Biochemist: The target is shikimate kinase from Cyanobacteriota: MKELKGINVFLVGMMGTGKTTVGDLLARQLGYSFVDTDNVIEKAAGKSINQIFADEGEEAFRQLESEVLSHLSAHTRLTVATGGGIVLKRFNWSYLHHGLVIWLDSPVEVLMARLQNDTTRPLLQNDNPAQALQTILDQRRNLYAEADLHIQISAEDRPEQIVSRIMAEIPHKLKSDD

The starting minibinder is: MELSAEERPFLRRFFGVSFADEDDASEPAIEVARRLRDEIRRTIEEQYGPPPEGELTSRELRELYGIHRPDQ

Folding the sequences together gives this model.
């Protein structure tokens, strides 16, 4: 008797929402394997995400994301952390909805606090990084909203609390089979 | 594996076009695309195993047990 019956989980949301940390903990609670799509891409390509963007461009990276999703969707019992832009290709939803899609939604001030020490992202080198993040979130909000479960994250939430909320919601998302 | 200067332009075409929808791609571009697709599959299967055989897929499990969407 497993809470999600082997159905994959896909975590979506902006960078800085904690998809990797929450995803790893959630996988442990479900008895699932944890996957990060960016790590799969980097291993397969033999280079970092930043280098892929520089060498091949953003569209090439988005096609790699779709290809990774295609292969992962054939598996079961995976908790998958996805990149923040994976929702930009609407075709990707055909793979994402093979599993339970969970939107981890943090307000921009929480994202900024989480990301303030990360100077490697070009977006965060902007004169007004909070406004840049808000613009991206506003552009993606309706795409993330296609998720099956919307988890709103506050500054006080710890990853364990977020996972507990997800686990409590899972039974409400499945059909009753009694 | 290093790509030649001729293979780099083909790599860009592959990433910009769905592999299944490109019938008139040149043979070098098709070969590069297949190698990268195979490398992705191999990378996933080395870490997580092949997809299970003789069992329901995640999509089939989702259909069987149902997932209630907020606006569906």
């Amino acid at each position: 008797m497993k809470e999600l019956k082997g159905i994959n989980v896909f975590l979506v949301g902006m960078m800085g929402t904690g998809k990797t940390t929450v995803g790893d903990l959630l996988a442990r609670q479900l008895g699932y394997s944890f996957v990060d799509t960016d790590n799969v891409i980097e291993k397969a390509a033999g280079k970092s995400i930043n280098q892929i963007f520089a060498d091949e461009g953003e569209e090439a990276f988005r096609q790699l994301e779709s290809e990774v999703l295609s292969h992962l969707s054939a598996h079961t019992r995976l908790t998958v952390a996805t990149g923040g832009g994976i929702v930009l290709k609407r075709f990707n939803w055909s793979y994402l909805h093979h599993g339970l899609v969970i939107w981890l939604d943090s307000p921009v001030e929480v994202l900024m606090a989480r990301l303030q020490n990360d100077t490697t992202r070009p977006l965060l080198q902007n004169d007004n990084p909070a406004q840049a993040l808000q613009t991206i979130l506003d552009q993606r909000r309706n795409l993330y909203a296609e998720a099956d479960l919307h988890i709103q994250i506050s500054a006080e939430d710890r990853p364990e609390q977020i996972v507990s909320r997800i686990m409590a919601e899972i039974p409400h998302k499945l059909k009753s089979d009694d | 594996m290093e790509l030649s200067a001729e293979e780099r332009p083909f790599l860009r075409r592959f990433f910009g076009v769905s592999f299944a929808d490109e019938d008139d791609a040149s043979e070098p571009a098709i070969e590069v695309a297949r190698r990268l697709r195979d490398e992705i599959r191999r990378t996933i299967e080395e870490q997580y195993g092949p997809p299970p055989e003789g069992e329901l897929t995640s999509r089939e499990l989702r259909e069987l047990y149902g997932i209630h969407r907020p606006d569906q």

Where does it sit?

Structural biologist: The binder's second helix lies against the target's helical residues V40, A44, E67, V68 and H71. Its third helix and tail reach the loops around target I7, H98 and K173. All structures and outcomes here are computed, not measured.

Biochemist: Would the binder mutations F15->L, G16->H, Q47->A and E55->Q change its binding?

Structural biologist: Essentially no, by prediction. Binder L15 finds target A60, Q63 and L64, where phenylalanine had no steady partner. The other positions make little contact before or after. The starting sequence remains the working design.

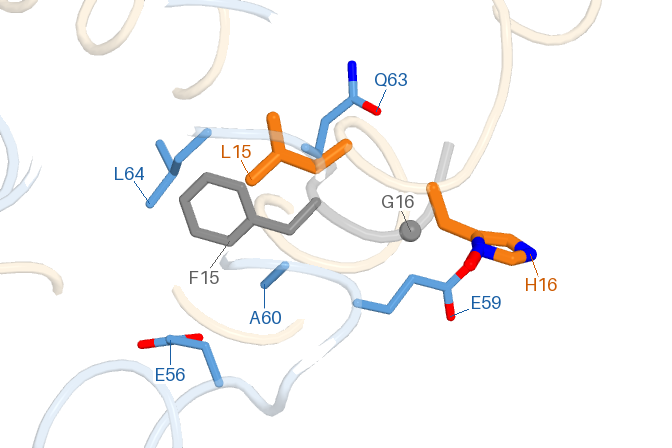
F15->L and G16->H near target A60, Q63 and L64, with old side chains gray, new ones orange and target residues blue. Here and below, any dashes link polar atoms that lie close in one sampled model; a bond that most other predictions lack is treated as absent in the text.

Biochemist: Following Q47->E, how does the variant compare?

Structural biologist: It is predicted to bind comparably. A glancing contact with target K43 becomes a salt bridge and the pose shifts, but an exposed charge pair may gain little over contact with water.

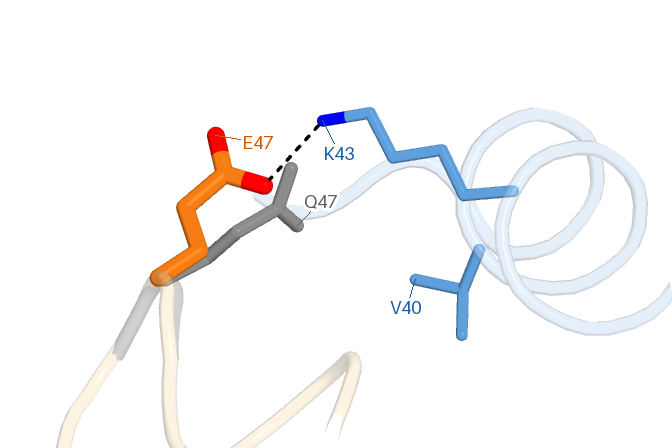
Q47->E beside target V40 and K43.

Biochemist: Do R8->V, I40->V, E55->K and R62->E make the binder less effective?

Structural biologist: Yes, in the prediction. Binder R62 loses its salt bridge to target D148, its hydrogen bonds to the H97 and G99 backbone, and some packing. Binder position 40, in the second helix, loses target H71. Either could matter, while positions 8 and 55 had little contact to lose.

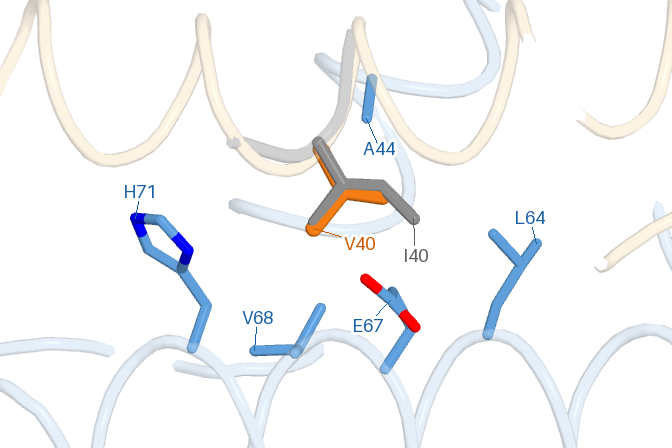
I40->V among target A44, L64, E67, V68 and H71.

Biochemist: Does R37->S make it a better binder?

Structural biologist: It does, as modelled. In the second helix, arginine formed a salt bridge with target E67, whereas serine hydrogen-bonds to both E67 and H71. The pose shifts, and binder R12 pairs with target E58. Perhaps the shorter side chain lets the helix settle differently. This becomes the working design.

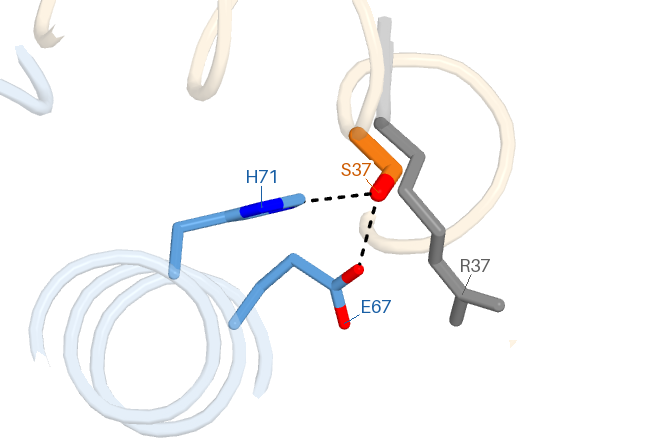
R37->S with target E67 and H71.

Biochemist: Say what E22->Y does to the interaction.

Structural biologist: Nothing notable is predicted. This loop position had no steady partner, and tyrosine packs against target E58, E59, R62 and K89. Those charged neighbours may offer a ring little reward.

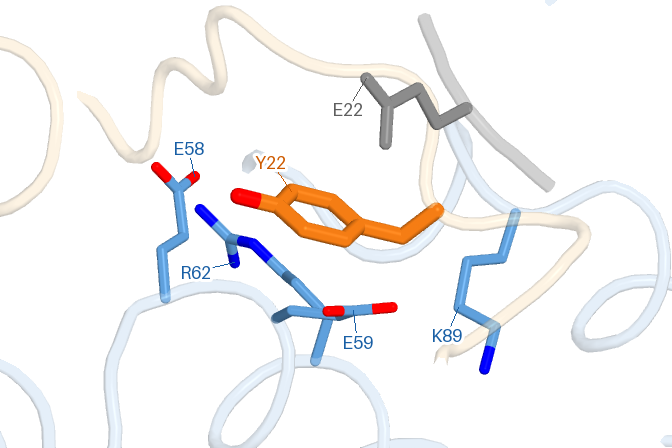
E22->Y near target E58, E59, R62 and K89.

Biochemist: Would R59->Y leave it binding any differently?

Structural biologist: Not appreciably, by prediction. Both residues pack against target H98 from the third helix. The added hydrogen bond joins backbone to backbone, so it needs no particular side chain.

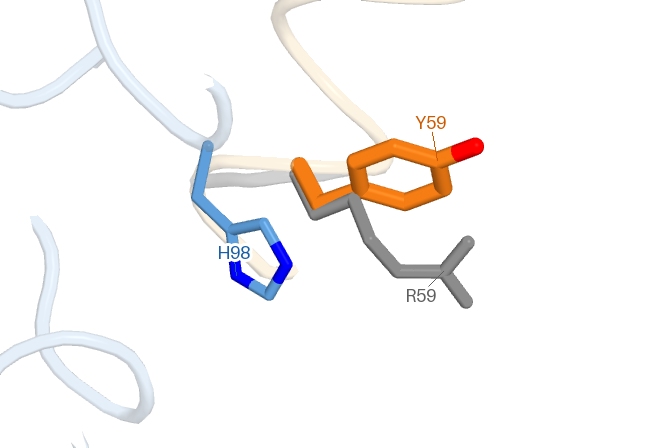
R59->Y against target H98.

Biochemist: How does it compare after D23->W?

Structural biologist: Predicted binding is similar. Neither residue holds a steady contact from this loop, so the large ring seems to go unused.

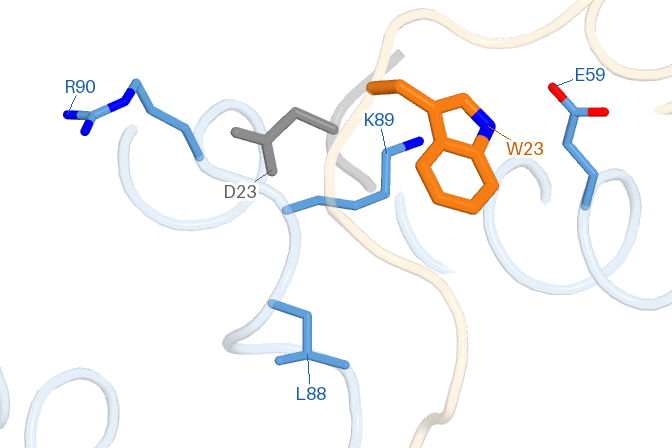
D23->W with target E59, L88, K89 and R90.

Biochemist: Does R69->S make it less effective?

Structural biologist: No, it is expected to be equally effective. The tail arginine packed against target H97 and hydrogen-bonded to it, while serine only grazes K173. That arginine contact appears dispensable.

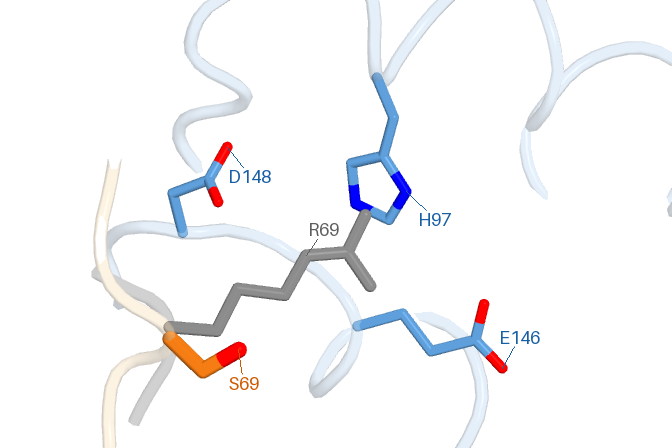
R69->S with target H97, E146 and D148.

Biochemist: Does I40->V alone improve the binder?

Structural biologist: No, predicted binding is worse. Valine touches the same target residues, A44, E67, V68 and H71, and elsewhere binder F15 loses target L115. With one carbon fewer, valine may fill its space less snugly. It could also have contributed to the earlier combined loss.

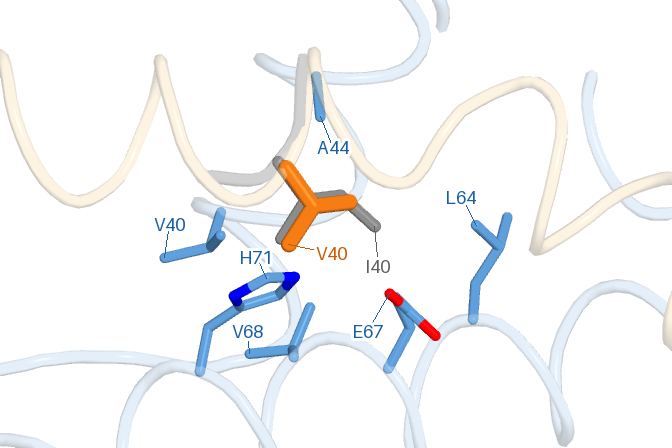
I40->V among target V40, A44, L64, E67, V68 and H71.

Biochemist: What do R8->K, R12->Y, F14->A and G66->L do to the interaction?

Structural biologist: They are predicted to tighten it. In the first helix, binder Y12 gives up arginine's salt bridge to target E58 but extends its packing to F61, R62, E65, G85 and L88, hydrogen-bonding to E65 and the G85 backbone. Binder A14 loses target D118 but keeps M15, adding a backbone hydrogen bond, while K8 only brushes target F53.

In the tail, where glycine made slight contact, binder L66 packs against target I7, L100 and K173. Burying the ring and the leucine plausibly helps, though no mutation is isolated. All four enter the working design.

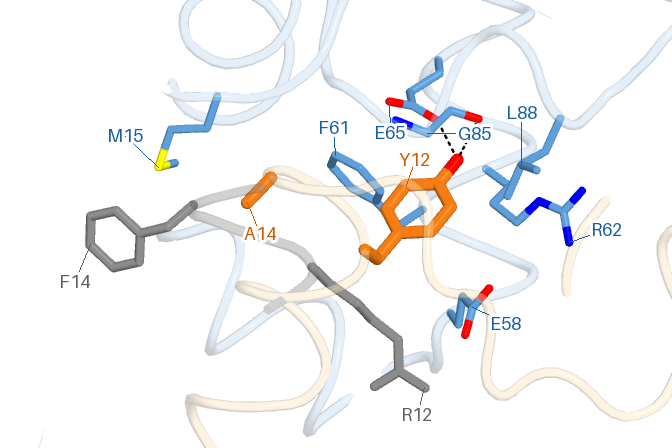
R12->Y and F14->A with target M15, E58, F61, R62, E65, G85 and L88.

Biochemist: Would E2->P, I44->T, Q47->K and L64->Y change how it binds?

Structural biologist: Yes, it is predicted to bind more weakly, in a different pose. Binder position 44 leaves target V40, L72 and H75 for S33 and R77. Binder K47 loses glutamine's hydrogen bond to target K43, Y64 loses a backbone bond to target K175, and position 2 stays unengaged. Polar threonine may suit that largely hydrophobic patch poorly, but the causes cannot be separated.

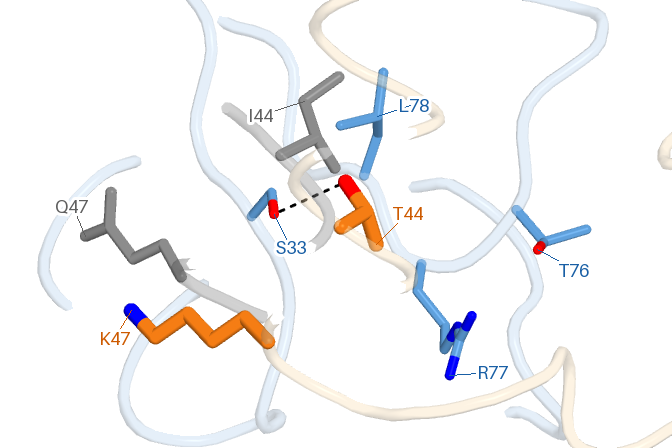
I44->T and Q47->K with target S33, T76, R77 and L78, the old binder laid onto the new pose.

Biochemist: Following L11->N, P50->V, R59->Y and R69->Q, how does it compare?

Structural biologist: Computed binding is comparable. Binder Q69 loses arginine's hydrogen bonds to the backbone of target E146 and A147, Y59 still packs against target H98, and the other two contribute little contact. The pose shifts and binder Y12 loses some packing, possibly offset by binder F15 reaching target M15 and I136.

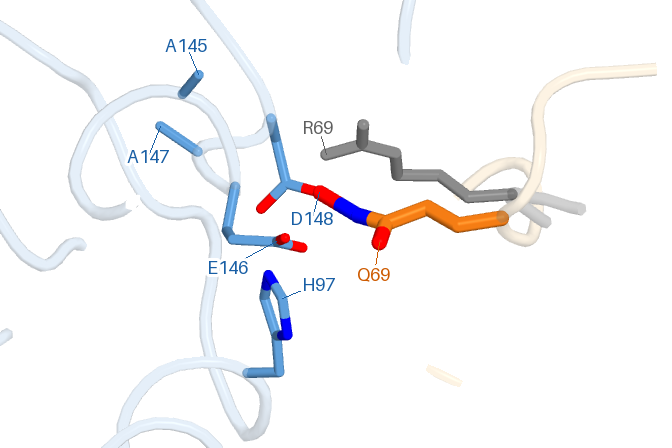
R69->Q near target H97, E146, A147 and D148.

Biochemist: Does F10->Y make it less effective?

Structural biologist: No, it is equally effective as modelled. Either ring packs against target M15 from the first helix. Tyrosine also reaches D118, with no evident benefit.

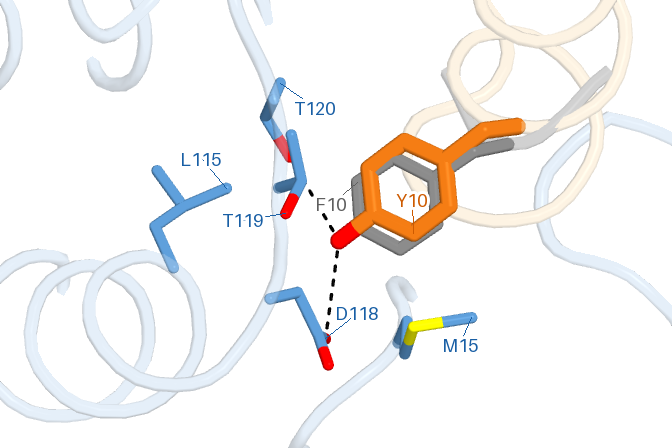
F10->Y with target M15, L115 and D118.

Biochemist: Do A14->V, R41->K, I44->F and I67->V make a better binder?

Structural biologist: No, a worse one is predicted. Binder V14 and K41 keep their partners, while V67 loses target L174. Binder F44 adds target V35 and L78, but its ring might crowd the site. Elsewhere binder F10 loses target M15. The contacts single out no cause.

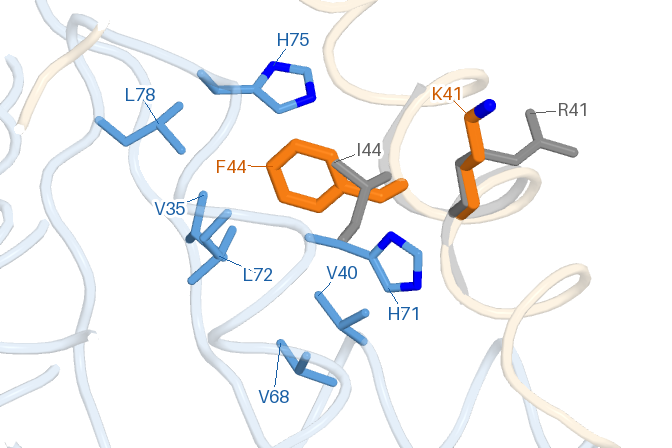
I44->F and R41->K among target V35, V40, H71, L72, H75 and L78.

Biochemist: Say what E39->R, E55->K, Y65->Q and I67->F do to the interaction.

Structural biologist: They loosen it, by prediction. Binder R39 only grazes target A44, where glutamate packed, and K55 loses a slight contact with target R77. Binder Q65 adds contacts at target K5 and I7, and F67 keeps isoleucine's partners. The pose shifts and binder P9 and F10 lose packing, so the cost may lie partly far from the mutations.

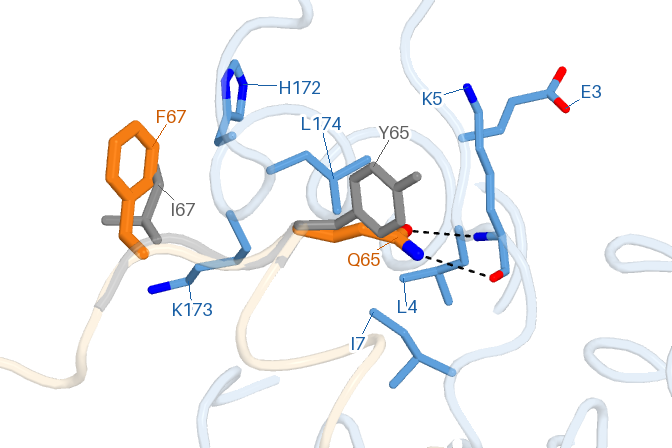
Y65->Q and I67->F near target K5, I7, K173 and L174.

Biochemist: Would H68->V leave it binding differently?

Structural biologist: Essentially no, in the model. Neither side chain at this tail position has a steady target contact, which probably explains it.

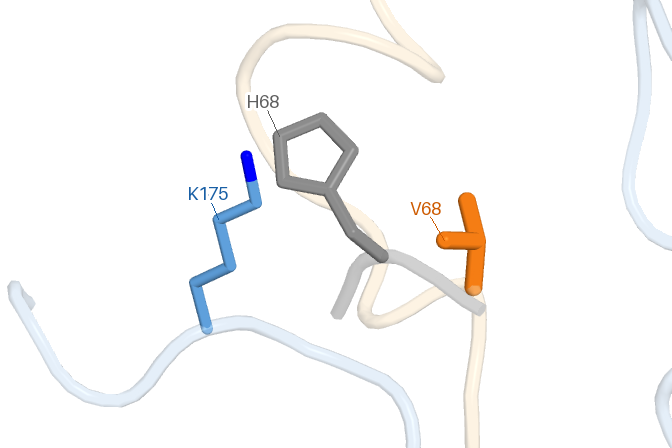
H68->V near target K175.

Biochemist: How does it compare after L64->A?

Structural biologist: Predicted binding is about the same. The backbone hydrogen bond to target K175 fades to a light touch. The leucine side chain, in the third helix, apparently contributed little.

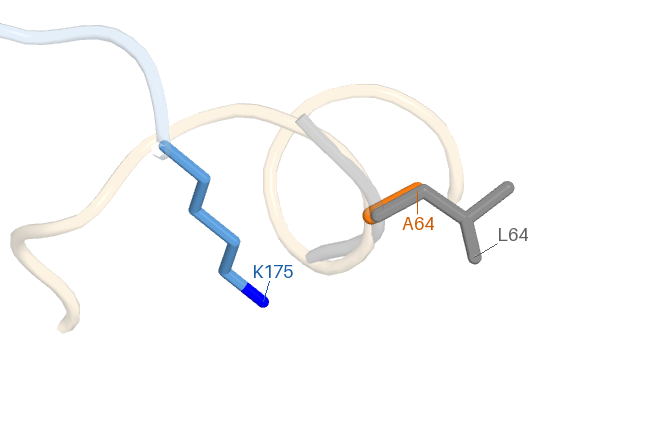
L64->A beside target K175.

Biochemist: Which design is best overall?

Structural biologist: The one carrying R8->K, R12->Y, F14->A, R37->S and G66->L. It is predicted to bind better than the start, with a confidently modelled interface: MELSAEEKPFLYRAFGVSFADEDDASEPAIEVARRLSDEIRRTIEEQYGPPPEGELTSRELRELYLIHRPDQ

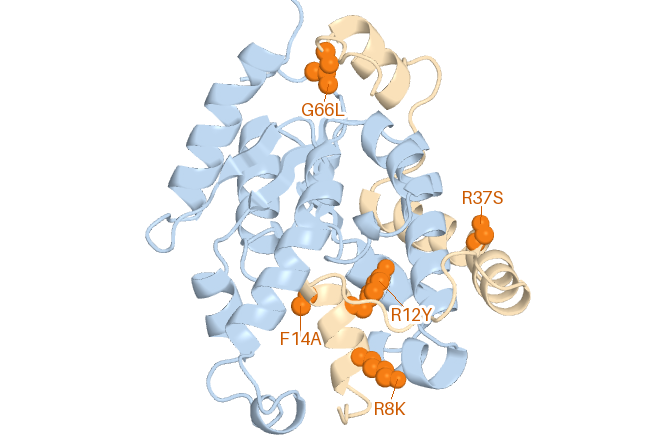
The final complex, with the target pale blue, the binder pale orange and side chains that differ from the start as orange spheres.

Biochemist: What does this target want from a binder?

Structural biologist: The clearest preferences in the predictions lie in the binder's second helix: small, polar serine at 37 facing target E67 and H71, and isoleucine over valine at 40. They also favor, as part of a group, tyrosine at binder 12 against target F61, E65 and L88, and leucine at binder 66 against target I7 and L100.

Binder I44, against target V40 and L72, and binder R62, paired with target D148, look worth keeping, although they change only in combinations. The predictions discourage shortening position 40 and, less certainly, a polar or aromatic residue at 44 or a reversed charge at 62. Binder positions 22, 23, 59, 68 and 69 tolerate the substitutions tried, and extra contacts alone do not reliably improve predicted binding.